The target is the flagellar export chaperone FliS from a Planctomycetota bacterium: MNPKNAAAAYKQDTFENAPPLKIVRMLYAGAIRFLDRAVGCDAADTSSRFAYWVGRADAIVCELRIALKEPTGGDEALKQNLDELYRFVEERLCTAMTEHSEEPVAEARSVLATLLEAWDQLQVNQVSTQP

The starting binder is a nanobody, numbered sequentially along its chain: QVQLQESGGGLVQAGGSLRLSCKASGITLSKYIMTWYRQAPGKERELVALIIDERATLTVDSVKGRFTISRDNVQNTVYLEMNNLKPEDTAVYYCNAKHLPSGIRYWGQGTQVTVSS

The two are predicted to dock like this:
């Protein structure tokens, strides 16, 4: 299975008929679940599924960051802030795969979990960066 | 032993400015997500701003353009610069540190901000 297609497959299989605002929340939760599966693997064993699960989470984050670039009306400062947060996550996931290490996965997870918590606050305060 | 100490709160007139500080001991800021929360009387505590590093920050819409979060790794201190304050910004402001690898959270005791009309 190609890790780069994981976000699209995940969205199709899980989020059909969901309201658009709930899709983003489900993408954060989905990425976190993939990272939890990665932690269940032996990162040092290159034949394990560690890189596969990290890759699936990375594909979701990549899709989230790409969606920020859509030419829509919105809060450009918020888009820039989210872009930097997603870049941090992507850099940690890349390090996890290249160094065969679980700690960057846990760090990425901590950021995504905090963003998920903050997402409800952003929605209450009228988030303008919906793709 | 992790300790977070907020300071810089007080009484200010609407339109005024304050800078809150959160001095951390027992941690290295670069390994934490630092977040400011606030809680007004009778309301739930809400996230206001977070910082992972100088480029990776987030502020909520209700304070956008008025509040800025920053940090000083030498002083081991996180700041919340609050401008154009409004009475609805009145709350106890709390600093929170979330350890990136473990997810464990630490809280400060809070500092009161009161904005008079």
């Amino acid at each position: 299975m190609n890790p780069k297609n994981a976000a699209a497959a995940y969205k199709q299989d899980t989020f059909e008929n969901a309201p658009p605002l709930k899709i983003v929340r489900m993408l954060y939760a989905g990425a976190i679940r993939f990272l939890d599966r990665a932690v269940g693997c032996d990162a040092a064993d290159t034949s394990s599924r560690f890189a596969y699960w990290v890759g699936r989470a990375d594909a979701i984050v990549c899709e989230l960051r790409i969606a920020l670039k859509e030419p829509t009306g919105g809060d450009e400062a918020l888009k820039q802030n989210l872009d930097e947060l997603y870049r941090f996550v992507e850099e940690r996931l890349c390090t996890a795969m290249t160094e065969h290490s679980e700690e960057p996965v846990a760090e990425a997870r901590s950021v995504l979990a905090t963003l998920l918590e903050a997402w409800d606050q952003l929605q209450v305060n009228q988030v303008s960066t919906q793709p | 032993q992790v300790q977070l100490q907020e300071s810089g709160g007080g009484l200010v007139q609407a339109g005024g400015s304050l800078r809150l500080s959160c001095k951390a001991s027992g941690i290295t800021l670069s390994k934490y997500i630092m977040t400011w929360y606030r809680q007004a009387p009778g309301k739930e505590r809400e996230l206001v701003a977070l910082i992972i590093d100088e480029r990776a920050t987030l502020t909520v819409d209700s304070v956008k353009g008025r509040f800025t979060i920053s940090r000083d790794n030498v002083q081991n201190t996180v700041y919340l610069e609050m401008n154009n304050l409004k009475p609805e910004d009145t709350a106890v402001y709390y600093c929170n540190a979330k350890h990136l690898p473990s997810g464990i959270r630490y809280w400060g005791q809070g500092t009161q901000v009161t904005v008079s009309s």

All structures and binding outcomes here are computed predictions, not measurements.

## Step 1: T57→E + L100→I

For the binder carrying T57→E + L100→I, predicted association is strongly disfavored relative to the starting design, our first reference. Binder T57 in CDR2 grazes target N81 and L85, while L100 in CDR3 rests against target E107 and hydrogen-bonds through its backbone to target S110. The variant cannot be placed reliably, and neither mutation can be blamed alone.

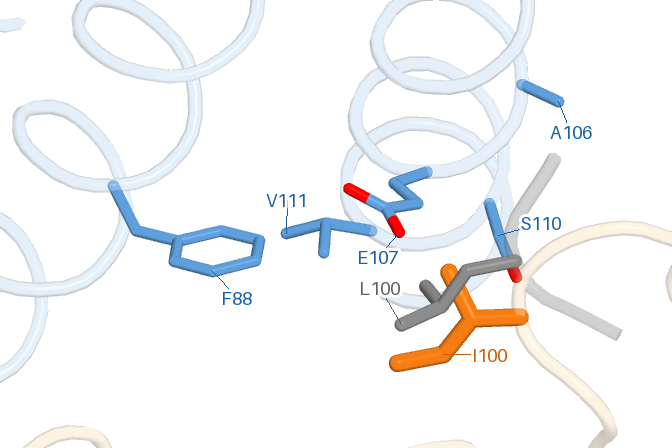
L100→I near target F88, E107 and S110, with the old side chain gray, the new one orange and target residues blue. Only one of the repeated predictions is pictured each time, with dashes for its possible hydrogen bonds; a bond that most other predictions lack is treated as absent in the text.

## Step 2: D53→E

D53→E pushes predicted binding downward. Binder D53 in CDR2 has no stable partner, whereas the longer glutamate reaches target F88. A carboxylate is probably a poor neighbor for an aromatic ring, so an added contact need not be a gain.

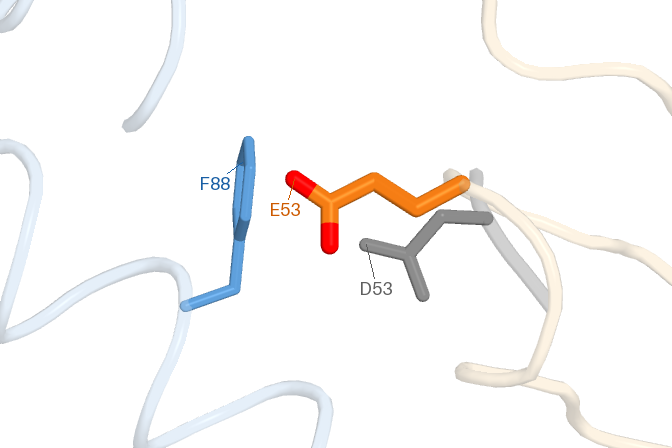
D53→E beside target F88.

## Step 3: I33→D

The binder carrying I33→D is predicted to fall far short of the reference. Its original I33, in CDR1, lies against target S110, V111 and T114, and with aspartate no dependable pose emerges. The likely cost is burying a charge where a nonpolar side chain fits.

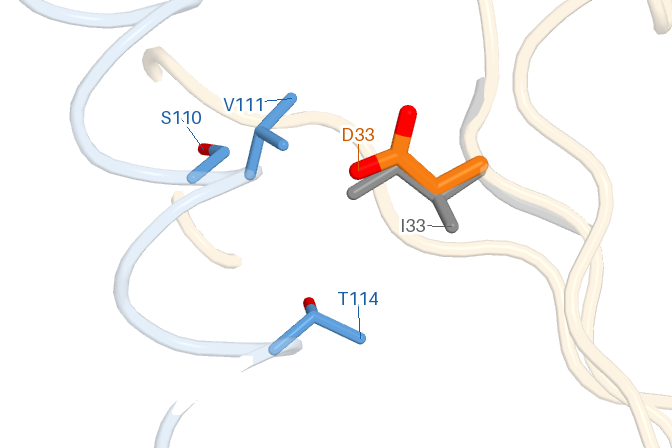
I33→D overlaid on the earlier design's pose, with target S110, V111 and T114.

## Step 4: L100→T

In this binder, L100→T sharply reduces predicted binding and leaves the pose uncertain. Threonine could still offer a backbone hydrogen bond to target S110, so the loss points to the side chain. Both threonine and the isoleucine of step 1 branch close to the backbone, which may fit poorly beside target E107.

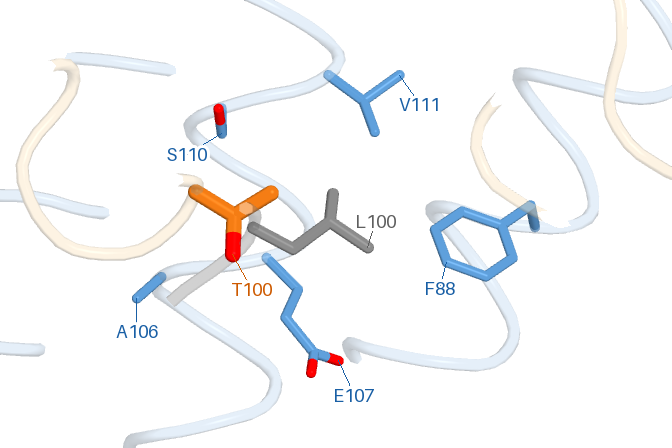
L100→T among target F88, A106, E107, S110 and V111.

## Step 5: I52→L + H99→P

With I52→L + H99→P, modelled association is heavily disfavored. In the reference, binder I52 in CDR2 meets the hydrophobic target residues L85, F88 and V111, while H99 in CDR3 only brushes target S110. The variant has no trustworthy pose. Leucine may fit that patch badly, or proline may distort CDR3.

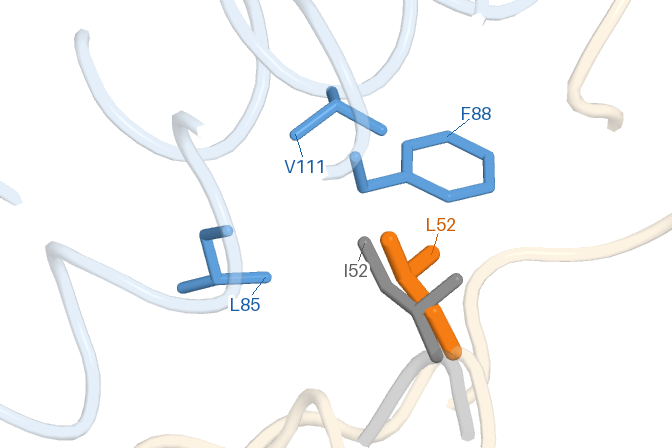
I52→L with target L85, F88 and V111.

## Step 6: D53→L + R55→K

D53→L + R55→K moves predicted binding essentially nowhere, so the reference stays. Binder L53 gains contact with target F88 as binder I52 loses it. Binder R55 leans on target E84, whereas lysine keeps the charge but only skims target N81 and E84. Gains and losses may cancel.

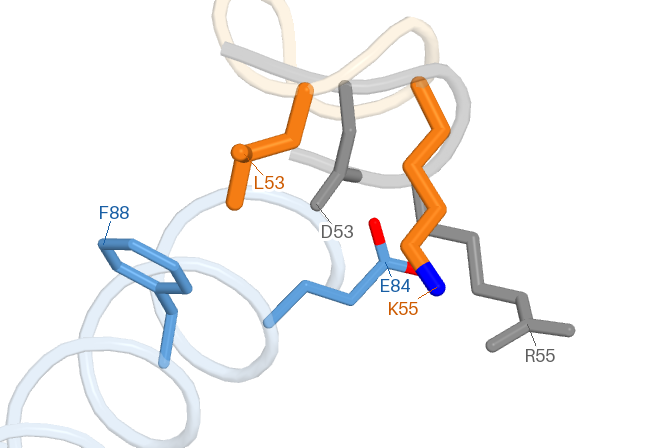
D53→L + R55→K with target E84 and F88.

## Step 7: T57→V + L58→F

The binder carrying T57→V + L58→F outperforms the reference in predicted binding and replaces it. In CDR2, L58 only grazes a largely hydrophobic target surface, but F58 settles against target L78, L82, L115, A118 and W119. Binder V57 now packs against target N81, and binder L50 against target T114. Better filling by the aromatic ring is a plausible cause, though the two mutations are not tested separately.

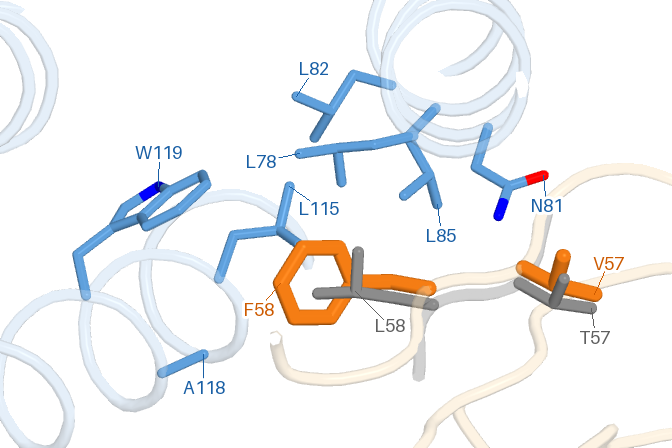
T57→V + L58→F with target L78, N81, L82, L115, A118 and W119.

## Step 8: F58→V + K98→H

In the new reference, F58→V + K98→H greatly reduces computed binding, and no reliable pose results. Valine is probably too small for the hollow that binder F58 fills. Histidine may also fail to replace K98 in CDR3, which lies against target S110 and hydrogen-bonds to target T114.

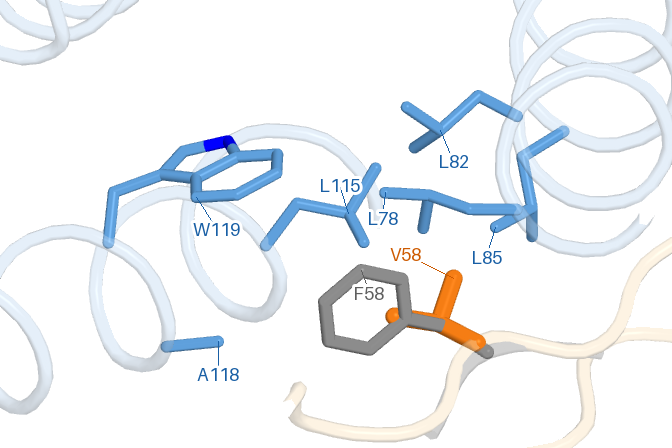
F58→V overlaid on the earlier design's pose, with target L78, L82, L115 and W119.

## Step 9: P101→K

For the binder carrying P101→K, predicted association is strongly disfavored. P101 in CDR3 touches target E103 and E107. Lysine gives up E107 but forms a salt bridge with E103, and binder L50 gains target L85. These contacts do not explain so large a drop, though a long side chain may suit this loop poorly.

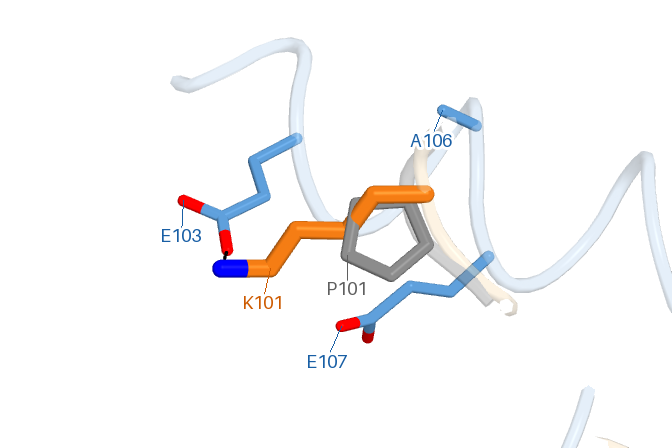
P101→K near target E103, A106 and E107.

## Step 10: F58→W + K98→Q

F58→W + K98→Q pushes predicted binding steeply downward, and the binder cannot be placed with confidence. Tryptophan may be too bulky for the space among target L78, L82 and L115, or glutamine may not reproduce lysine's contacts with target S110 and T114. As in step 8, the two effects cannot be separated.

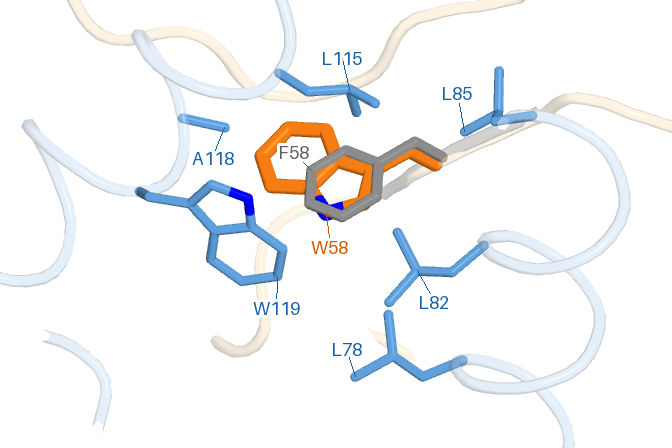
F58→W overlaid on the earlier design's pose, with target L78, L82, L115 and W119.

## Step 11: I52→S + A56→L

The binder carrying I52→S + A56→L is expected to underperform the reference by a wide margin. Its pose is unresolved, but a small polar serine would presumably forfeit the packing of binder I52 against target L85, F88 and V111. Leucine also adds bulk where A56 in CDR2 sits against target E84 and L85.

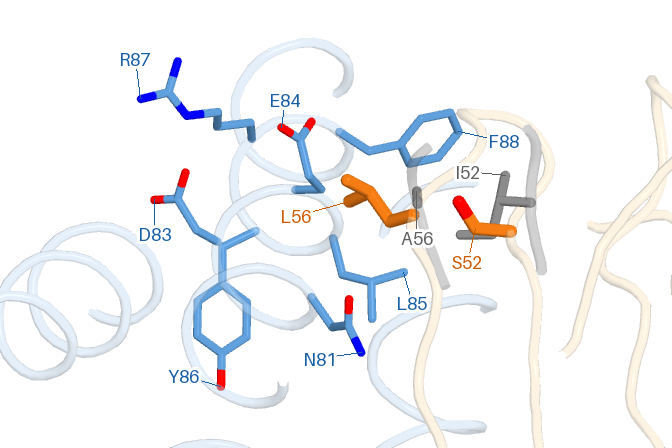
I52→S + A56→L overlaid on the earlier design's pose, with target N81, E84, L85 and F88.

## Step 12: A56→L + V57→T

Here A56→L + V57→T reduces predicted binding. Binder L56 keeps target E84 and L85 and adds F88, while binder T57 loosens the contact with target N81. Elsewhere, binder I52 loses target L85 and binder F58 loses target W119. The larger residue at 56 may displace its neighbors, although the return to threonine could also contribute.

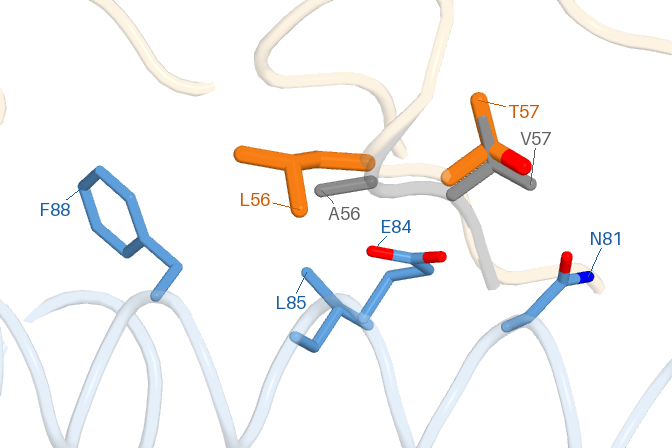
A56→L + V57→T with target N81, E84, L85 and F88.

## Step 13: V57→L + P101→A

With V57→L + P101→A, predicted association is favored over the reference, and both mutations carry forward. Binder L57 only brushes target N81 and L85, and binder A101 keeps target E103 but loses E107, so the local contacts do not explain the gain. Binder L100, however, now reaches target F88, perhaps because CDR3 settles differently.

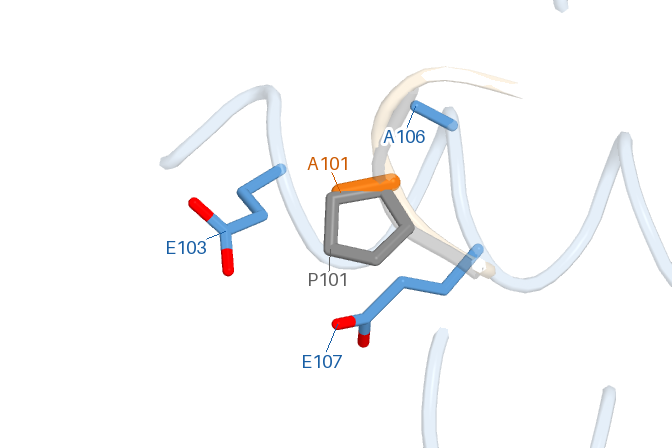
P101→A near target E103, A106 and E107.

## Step 14: R55→E

R55→E drives predicted binding far downward. In the current reference, binder R55 both packs against target E84 and forms a salt bridge with it. Glutamate keeps the packing but brings two negative charges together, making repulsion the likely cause.

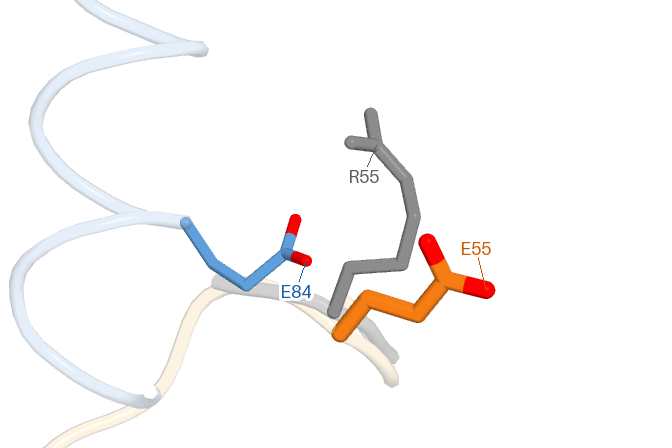
R55→E beside target E84.

## Step 15: L50→F

The binder carrying L50→F outperforms the reference in modelled binding and takes its place. In CDR2, F50 retains leucine's contacts with target L85 and T114 and extends to L115. Binder L47 gains target E117, while binder A56 loses target L85 and binder K98 loses its hydrogen bond to target T114. Fuller hydrophobic packing appears to outweigh those losses.

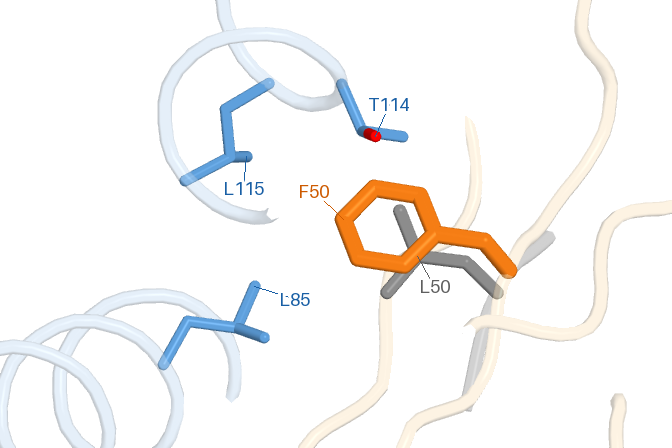
L50→F with target L85, T114 and L115.

## Step 16: R105→H

In this binder, R105→H leaves predicted binding about the same and is not kept. R105 in CDR3 forms a salt bridge with target E117, whereas histidine finds no lasting partner. That bridge seems to contribute little, as is common for ion pairs that compete with water.

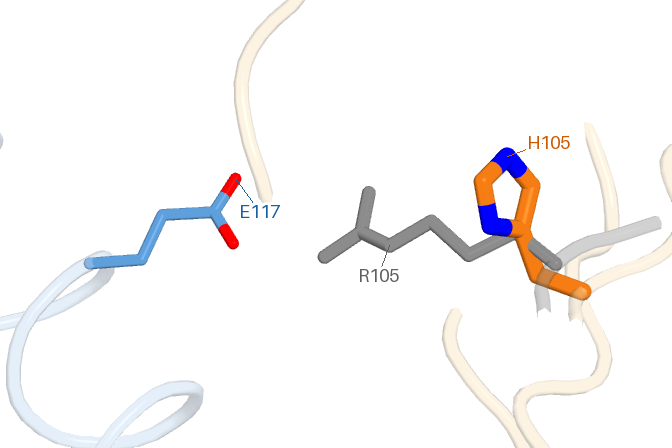
R105→H beside target E117.

## Step 17: I33→Y + L100→M

For the binder carrying I33→Y + L100→M, computed association is strongly disfavored. Binder Y33 keeps target S110 and V111, loses T114, and reaches F88 and E107, hydrogen-bonding to the E107 backbone. Binder M100 merely skims target A106 and E107, without leucine's packing or its backbone bond to target S110. Tyrosine may be crowding out residue 100, or methionine may itself fit poorly.

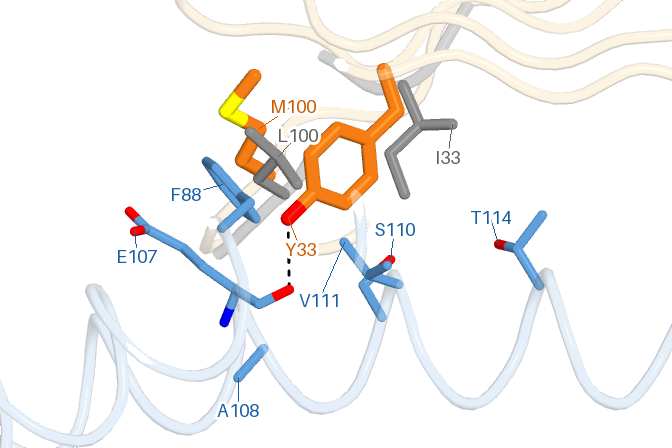
I33→Y + L100→M with target F88, E107, S110, V111 and T114.

## Step 18: F50→L + R55→L

F50→L + R55→L pushes predicted binding sharply downward. Binder L50 retains only a faint touch on target T114, and binder L55 meets target E84 and L85 with no positive charge. Binder A56, L57 and T59 gain contacts with target N81, L78 and A118, respectively, but binder I52 loses target F88 and binder F58 loses target L78 and L82. CDR2 seems to shift at the expense of its central packing.

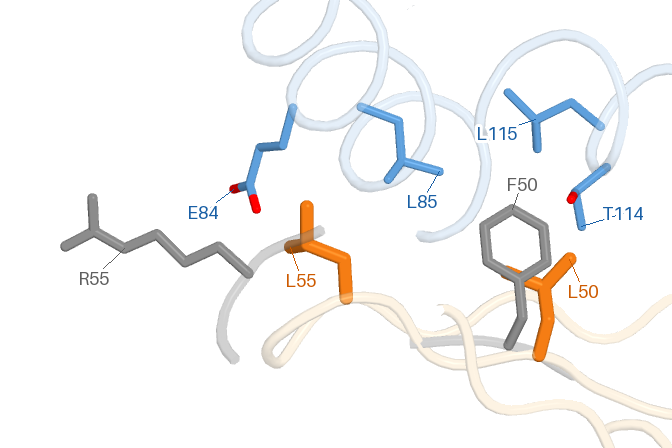
F50→L + R55→L with target E84, L85, T114 and L115.

## The resulting design and what FliS favors

The best design is the reference from step 15. It carries L50→F + T57→L + L58→F + P101→A relative to the start and is predicted to bind far better, with a confidently modelled interface.

Its sequence is: QVQLQESGGGLVQAGGSLRLSCKASGITLSKYIMTWYRQAPGKERELVAFIIDERALFTVDSVKGRFTISRDNVQNTVYLEMNNLKPEDTAVYYCNAKHLASGIRYWGQGTQVTVSS

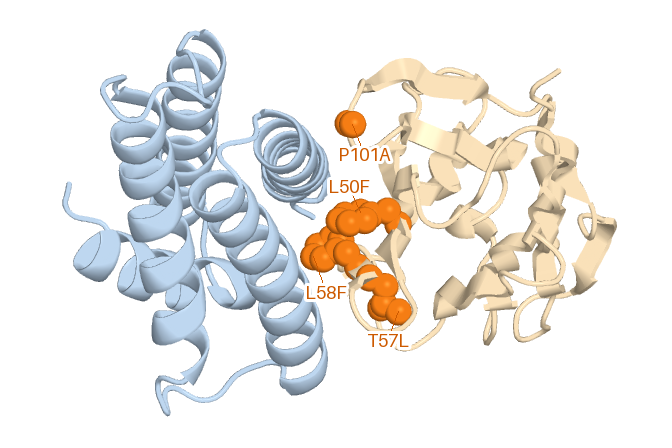
The final complex, with the target pale blue, the binder pale orange and side chains that differ from the start as orange spheres.

The predictions favor a hydrophobic CDR2 fitted closely to the target's helices. Binder F50 covers target L85, T114 and L115, binder F58 covers target L78, L82, L85, L115 and A118, and binder I52 meets target F88 and V111. Alongside them, the predictions favor keeping the nonpolar binder I33 against target S110, V111 and T114, and binder L100 against target F88 and E107. Single mutations support the choices at 33, 50 and 100, while the evidence at 52 and 58 comes from pairs, as does that for alanine at 56 and 101 and leucine at 57.

Around this core, a positive residue at binder position 55 suits target E84. The binder's framework adds contacts that no step tests: Y37 and L47 with target E117, E46 and L47 with target Q121, and a salt bridge from K64 to target D75. The bridge from binder R105 appears dispensable.

The predictions disfavor aspartate at binder position 33, glutamate at 53 or 55, threonine at 100 and lysine at 101. More broadly, they favor filling the hydrophobic surface while keeping the central packing in place, since a new contact alone is no assurance of better predicted binding.